# Antibody variants against a bacterial DUF433 protein

The surface covered by this antibody Fv was a patch of helices and adjoining loops on a bacterial DUF433 domain-containing protein. It mixed acidic side chains with hydrophobic ones and included an arginine and a tyrosine.

Target sequence: MTLLDRITVNPLQCGGRPCIRGMRIRVSDVLDLLGAGVEVDEILSDYPDLEREDIHAALLWASRYVNHPRLSA

Starting heavy and light chains: VH: QVQLVQSGAEVKKPGSSVKVSCKASGGNFTLLGIHWVRQAPGQGLEWIGRILPLYDSTNYNQKFKGRATITADKSTSTAYMELSSLRSEDTAVYYCARAEIRRGGLLSYWGQGTLVTVSS VL: QIQLTQSPSSLSASVGDRVTITCSASSSVSNIYWYQQKPGKAPKAWIYYTSNLESGVPSRFSGSGSGTDYTLTISSLQPEDFATYYCQQKDLPILTFGGGTKVEIK

Modelled complex:
Amino acid sequence: MTLLDRITVNPLQCGGRPCIRGMRIRVSDVLDLLGAGVEVDEILSDYPDLEREDIHAALLWASRYVNHPRLSA
Amino acid sequence: QVQLVQSGAEVKKPGSSVKVSCKASGGNFTLLGIHWVRQAPGQGLEWIGRILPLYDSTNYNQKFKGRATITADKSTSTAYMELSSLRSEDTAVYYCARAEIRRGGLLSYWGQGTLVTVSS
Amino acid sequence: QIQLTQSPSSLSASVGDRVTITCSASSSVSNIYWYQQKPGKAPKAWIYYTSNLESGVPSRFSGSGSGTDYTLTISSLQPEDFATYYCQQKDLPILTFGGGTKVEIK
Repeated sequence: MTLLDRITVNPLQCGGRPCIRGMRIRVSDVLDLLGAGVEVDEILSDYPDLEREDIHAALLWASRYVNHPRLSA
Repeated sequence: QVQLVQSGAEVKKPGSSVKVSCKASGGNFTLLGIHWVRQAPGQGLEWIGRILPLYDSTNYNQKFKGRATITADKSTSTAYMELSSLRSEDTAVYYCARAEIRRGGLLSYWGQGTLVTVSS
Repeated sequence: QIQLTQSPSSLSASVGDRVTITCSASSSVSNIYWYQQKPGKAPKAWIYYTSNLESGVPSRFSGSGSGTDYTLTISSLQPEDFATYYCQQKDLPILTFGGGTKVEIK
């Protein structure tokens, strides 16, 4: 499983938004935790179904999408 | 600033249920867990359970499994704890509490408490 | 489920005394958290990650320990320190509290 394979998009789940390994946890939920200043070890402690690589995958996925030119508006 | 405001005191008969509310203000309601802790008169603190409102994940003290139900309403930033099949031993002050970032498992913010009295 | 045993359950002490409260876990834990509670009031967060004082906690308080054995120490007891102290641990995602230690005026 490559890192980005951890990010799933299913129209029937999470409203079709990118989620972690088919769970109800979205990439944006992980980013919101990080942006609020929650440390990775604390996230993993409170969200036991998450793995450290899921955090990295969410960041990498977001990095690729932010780098798309159409986000200027 | 984070504040937790709980519903008022209740008097209940054995065998009935009680539902205590906890309205959060300040901070991000969905991001960190809301915990419920009780304290019987003259006794120590007892953890009941918690909810992560982000995706409604709940965890309970084994003692309360089957009797306690913790829920959250994100639109009103309110958590609820319902305890069923009440007995006189359930007489206690019930607190909601919330963690803070970079504090680990510490419950940094506490509601004012809700006295639930179970008597016939 | 990890159990926490606090000792003593109560103690009487004089202003200026050094007070030590112990918290023993039934199996190894990473950290212990401490709360102060005065009668009729909600508990107050006091010490996090075993040894870090929460904002506003006087420097006469300290926490230490590792594995199964942890302590809270008050170097010189003051009148405002008479309260009940609780230890707590988090064993993903379960919390447990110790039974409490009541510190009373001698």

Residues are numbered sequentially along each chain, not by an antibody scheme, and those labelled heavy or light belong to the binder. The patch lay between target R24 and P48. All structures and binding outcomes described here came from computational prediction, and none was measured. Each variant was compared with the reference, meaning the best design up to that point, which at first was the starting design.

## Heavy Y55L

With heavy Y55L, predicted binding was about the same, and the reference was unchanged. In CDR-H2, the tyrosine had rested against target R24, I25 and Y47, with a backbone hydrogen bond to R24. Leucine kept that bond and the packing with I25 and Y47, which suggested that a smaller hydrophobic side chain could do much of the ring's work.

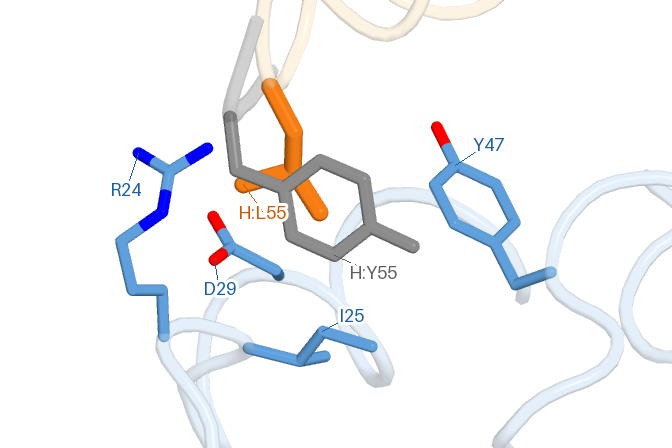
Heavy Y55L is shown with the old side chain in gray, the new one in orange, and target R24, I25, D29 and Y47 in blue. The close-ups each come from a single predicted structure, whose polar contacts are dashed; the text goes by what most predictions agree on, which may be fewer bonds.

## Heavy G105Y

The heavy G105Y variant was predicted to bind worse and was set aside. The CDR-H3 glycine had only grazed target E42, and the variant could not be placed reliably on the target. So faint a contact did not explain the loss, although the loop may have needed glycine's small size or flexibility.

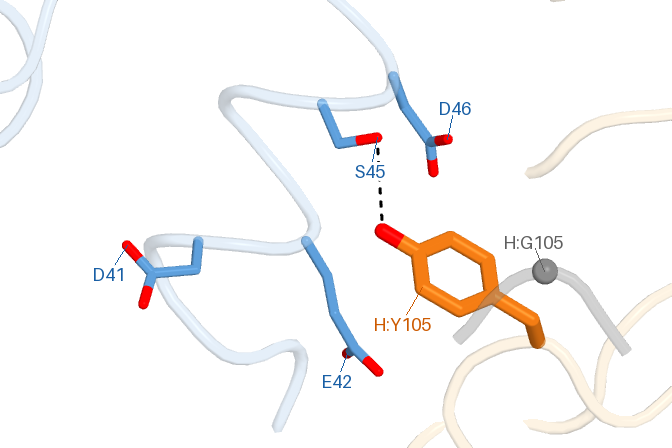
Heavy G105Y is shown with target D41, E42, S45 and D46.

## Heavy R50D and light K90A

Combining heavy R50D with light K90A made predicted binding worse, and neither was kept. Heavy R50 had hydrogen-bonded to the backbone of target D46, while light K90 had formed a salt bridge with D46 and a hydrogen bond to S45. The variant's binding position was uncertain. Removing two positive charges and adding a negative one near an aspartate was probably unfavorable, but the mutations could not be judged separately.

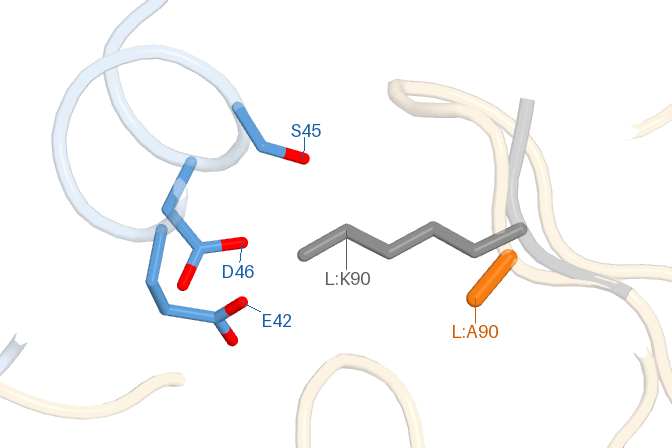
Light K90A appears with target E42, S45 and D46, with the variant laid onto the earlier design's pose.

## Heavy I101P

Heavy I101P was predicted to bind better, and this variant became the reference. Isoleucine in CDR-H3 had contacted target V38, whereas proline lay against A36, G37 and V38. Elsewhere, light L92 stopped packing against target S45. Proline's compact ring restricts the backbone and may have helped the loop settle closely over these small target residues.

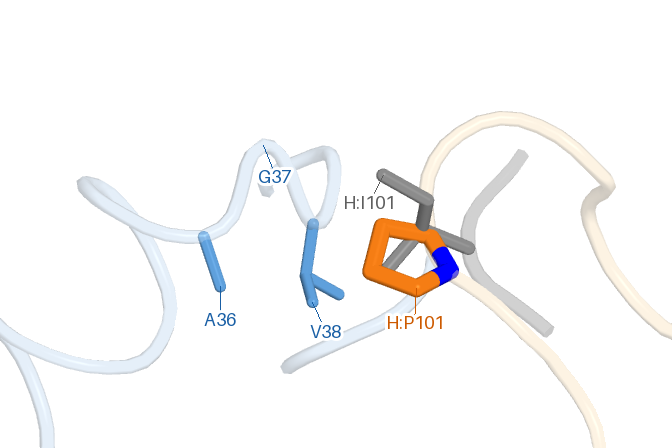
Heavy I101P is shown with target A36, G37 and V38.

## Heavy L31D

Predicted binding was far worse with heavy L31D, which was dropped. This CDR-H1 leucine had nestled against target D29, D32 and L33 and made a backbone hydrogen bond to Y47. No dependable arrangement emerged for the variant. Aspartate probably both removed hydrophobic contact and brought a negative charge close to two target carboxylates.

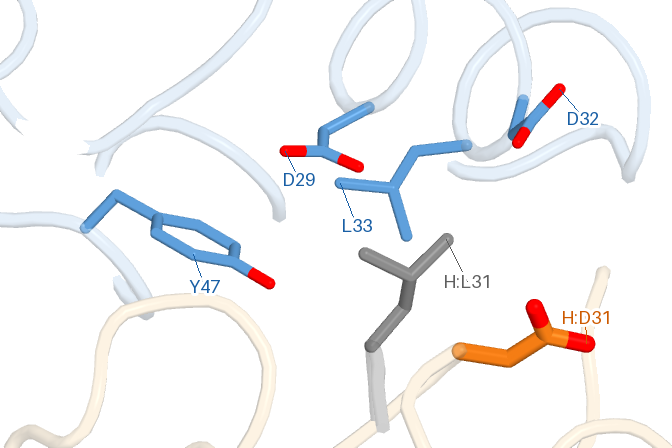
Heavy L31D appears with target D29, D32, L33 and Y47.

## Heavy R50G and light L92V

A variant carrying heavy R50G and light L92V was predicted to bind far worse and was not retained. In the reference, heavy R50 had bonded to the backbone of target D46, and light L92 had made a backbone hydrogen bond to target S45. The new complex was too uncertain to interpret. Both variants lacking heavy R50 had now fared poorly, hinting that the arginine mattered, though each carried a second mutation.

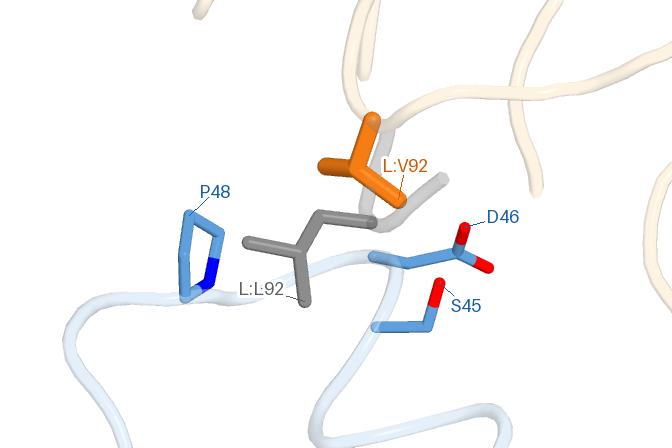
Light L92V is shown with target S45, D46 and P48.

## Heavy N28Y and heavy G33P

Together, heavy N28Y and G33P gave better predicted binding, and both joined heavy I101P in the reference. Neither original CDR-H1 residue had held a consistent contact with the target. Now the tyrosine met target A36 and the proline met target D46, while heavy Y55 gained a hydrogen bond to target D49. Added contact surface or a stiffer loop could have helped, but neither mutation was tested alone.

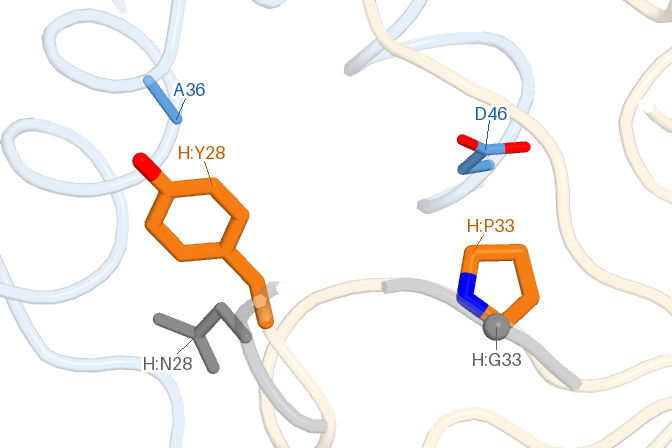
Heavy N28Y and G33P appear with target A36 and D46.

## Heavy Y55D

Heavy Y55D left predicted binding essentially level and was not adopted. Aspartate retained the backbone hydrogen bond and packing with target R24, but gave up the tyrosine's contacts with I25, Y47 and D49. Elsewhere, CDR-H3 lost backbone hydrogen bonds to target E42, and light Y49 gained a hydrogen bond to target E39. The position may have been tolerant because the bond to R24 did not require a particular side chain.

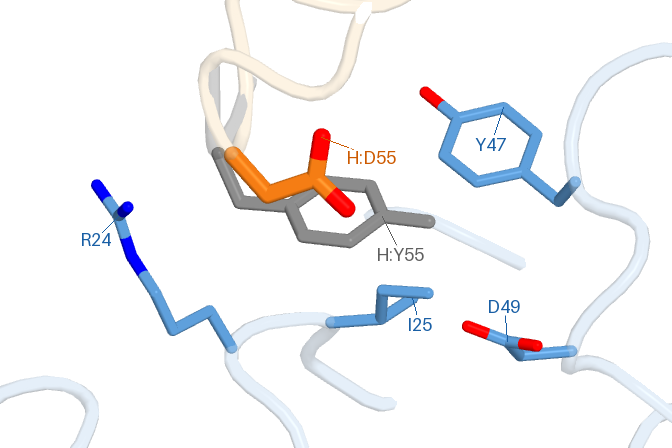
Heavy Y55D is shown with target R24, I25, Y47 and D49.

## Light K90T and light L92H

The pairing of light K90T and L92H was predicted to bind worse, so the reference stood. The lysine's salt bridge to target D46 disappeared, as did both residues' contacts with target S45, and neither replacement engaged the target steadily. Heavy R50 and Y55 also lost their hydrogen bonds to target D46 and R24, respectively. The missing charge pair was a plausible cause, though the histidine could have contributed.

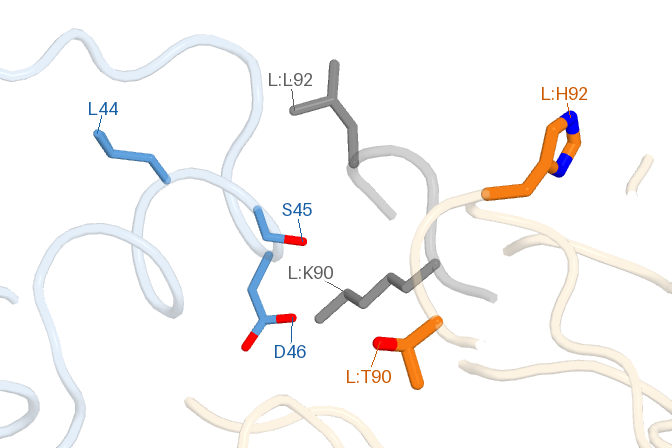
Light K90T and L92H appear with target L44, S45 and D46.

## Heavy Y55L on the updated reference

Made alongside heavy Y28, P33 and P101, heavy Y55L was predicted to bind better and was carried forward. Leucine preserved the backbone hydrogen bond to target R24 and the packing with R24, I25 and Y47, while giving up the bond to D49. Light Y49 gained packing and a hydrogen bond with target E39, and heavy R102 lost a backbone bond to target E42.

The local contacts did not clearly explain the gain. The same mutation had been neutral in the starting design, so its value apparently depended on the surrounding sequence.

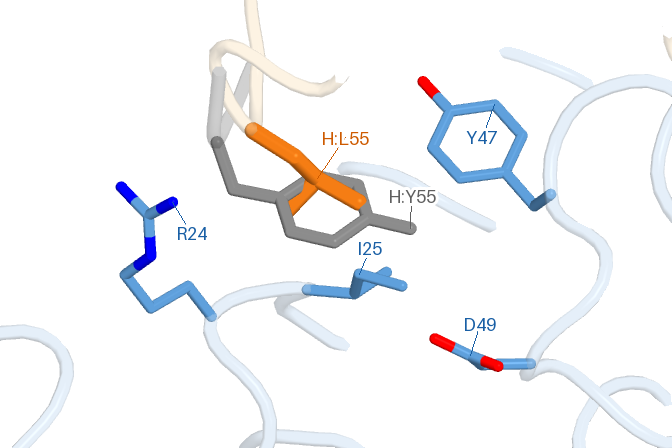
Heavy Y55L is shown with target R24, I25, Y47 and D49.

## Light P93G

Light P93G made no appreciable difference to predicted binding, and proline stayed. That CDR-L3 proline had only brushed target S45 and P48, whereas glycine hydrogen-bonded to S45 through its backbone. Glycine makes a loop more flexible, and the cost of ordering it may have offset the new bonding.

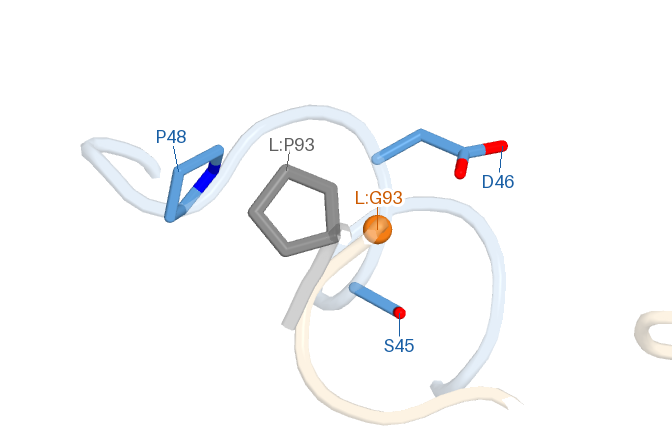
Light P93G appears with target S45, D46 and P48.

## Heavy L54F

The heavy L54F variant was predicted to bind about as well as the reference and did not replace it. Phenylalanine kept leucine's contacts with target I25, D29 and Y47, adding packing and a backbone hydrogen bond with R24. However, heavy L55 lost its packing with target R24, and heavy P33 its contact with target D46. The larger ring seemed to redistribute contacts without improving the overall fit.

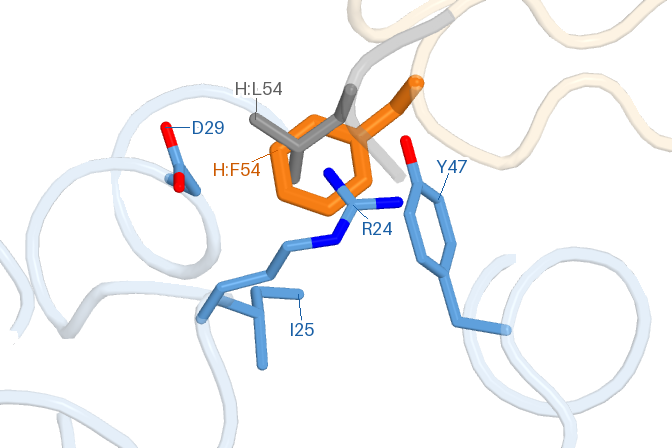
Heavy L54F is shown with target R24, I25, D29 and Y47.

## Heavy G104Y

Heavy G104Y worsened predicted binding and was discarded. Glycine had made only glancing contact with target E42, while tyrosine pressed against V38, E42 and D46 and hydrogen-bonded to D46. Heavy R50 exchanged its bond to the target D46 backbone for a salt bridge, and heavy P33 and P101 lost contact with target D46 and G37, respectively. The bulky ring probably gained its contacts at its neighbors' expense.

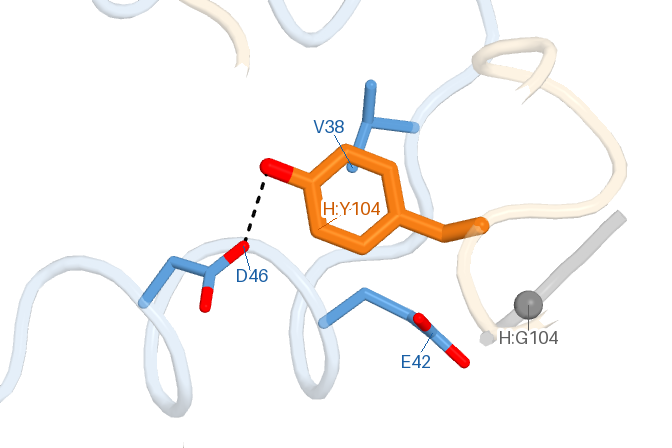
Heavy G104Y appears with target V38, E42 and D46, with the old binder laid onto the new pose.

## Light P93A

Predicted binding held roughly steady with light P93A, which was not taken up. Proline had skimmed target S45 and P48, and alanine made only a faint contact with S45. Taken with the glycine result, this suggested that the position contributed little through its side chain.

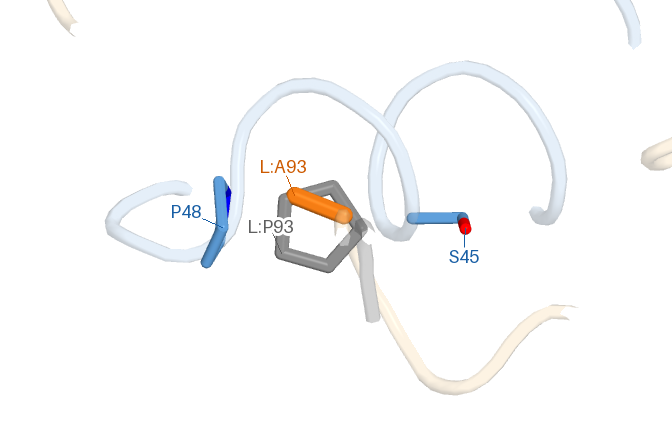
Light P93A is shown with target S45 and P48.

## Light K90N

On its own, light K90N was predicted to bind worse, so lysine remained. The salt bridge with target D46 was lost, and the shorter, neutral asparagine found no lasting contact. Heavy P101 and light Y49 also lost some packing, although heavy R102 gained contacts. This variant isolated light position 90 and supported the inference that a positive charge reaching D46 was useful.

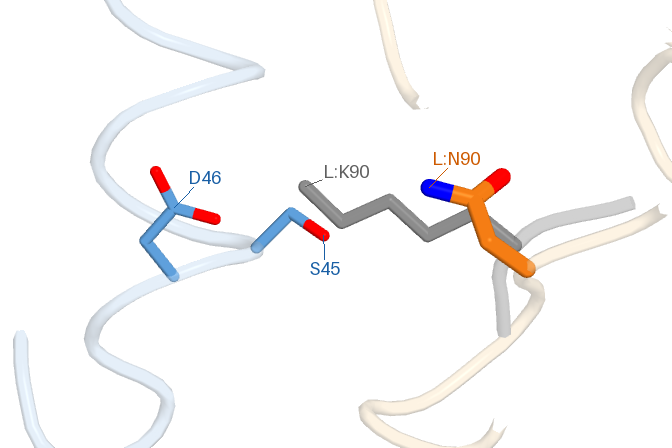
Light K90N appears with target S45 and D46.

## Heavy P101Y

With heavy P101Y, the design was predicted to bind worse, and proline was retained. Tyrosine still touched target G37 and V38 but traded A36 for E42. Heavy R102 lost its packing with target G37, as did light Y49 with target E39. Proline had now outranked both isoleucine and tyrosine, consistent with a site that suited a compact, constrained residue.

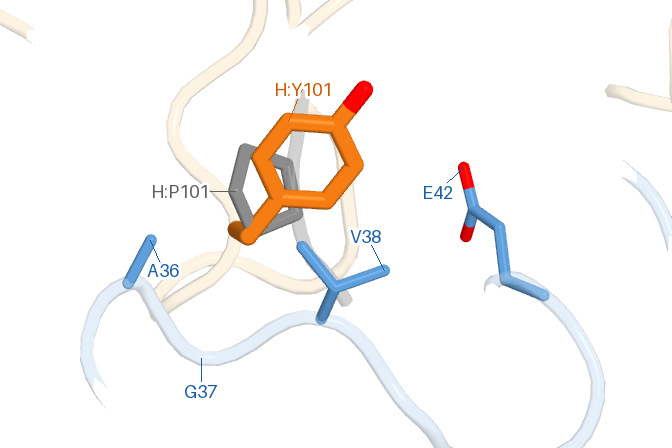
Heavy P101Y is shown with target A36, G37, V38 and E42.

## The final design

The best design overall carried heavy N28Y, G33P, Y55L and I101P, with an unchanged light chain. It was predicted to bind far better than the start, and its interface was modelled with confidence.

Final sequences: VH: QVQLVQSGAEVKKPGSSVKVSCKASGGYFTLLPIHWVRQAPGQGLEWIGRILPLLDSTNYNQKFKGRATITADKSTSTAYMELSSLRSEDTAVYYCARAEPRRGGLLSYWGQGTLVTVSS VL: QIQLTQSPSSLSASVGDRVTITCSASSSVSNIYWYQQKPGKAPKAWIYYTSNLESGVPSRFSGSGSGTDYTLTISSLQPEDFATYYCQQKDLPILTFGGGTKVEIK

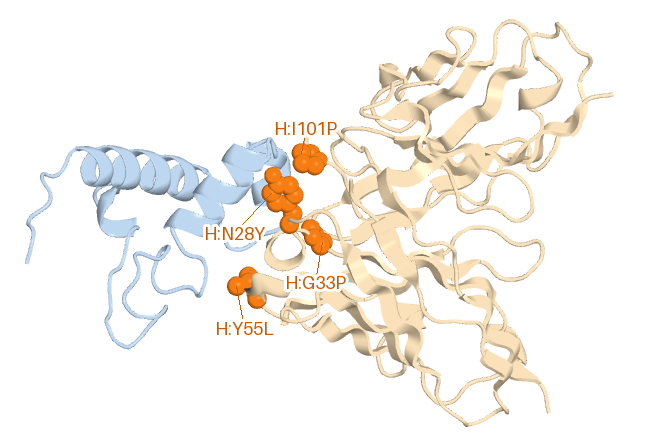
The final complex is shown with the target in pale blue, the binder in pale orange, and side chains that differ from the start as orange spheres.

## What the predictions favored

Near target D46, the predictions favored long, positively charged side chains. The evidence was clearest for light K90, since heavy R50 was changed only in pairs. Over target A36, G37 and V38, they preferred proline at heavy 101. Heavy Y28 and P33, supported only as a pair, extended the contact with target A36 and D46.

Leucines at heavy 31, 52, 54 and 55 covered the region around target I25, L33 and Y47. Heavy 31 strongly preferred leucine to aspartate, heavy 52 went untested, and heavy 54 also accepted phenylalanine. Heavy 55 was tolerant, with leucine ahead only in the later background, and light 93 accepted small replacements.

The predictions argued against an acidic residue at heavy 31, removal of the positive charge facing target D46, and bulky tyrosines at heavy 101, 104 or 105, where proline and the two glycines fared better.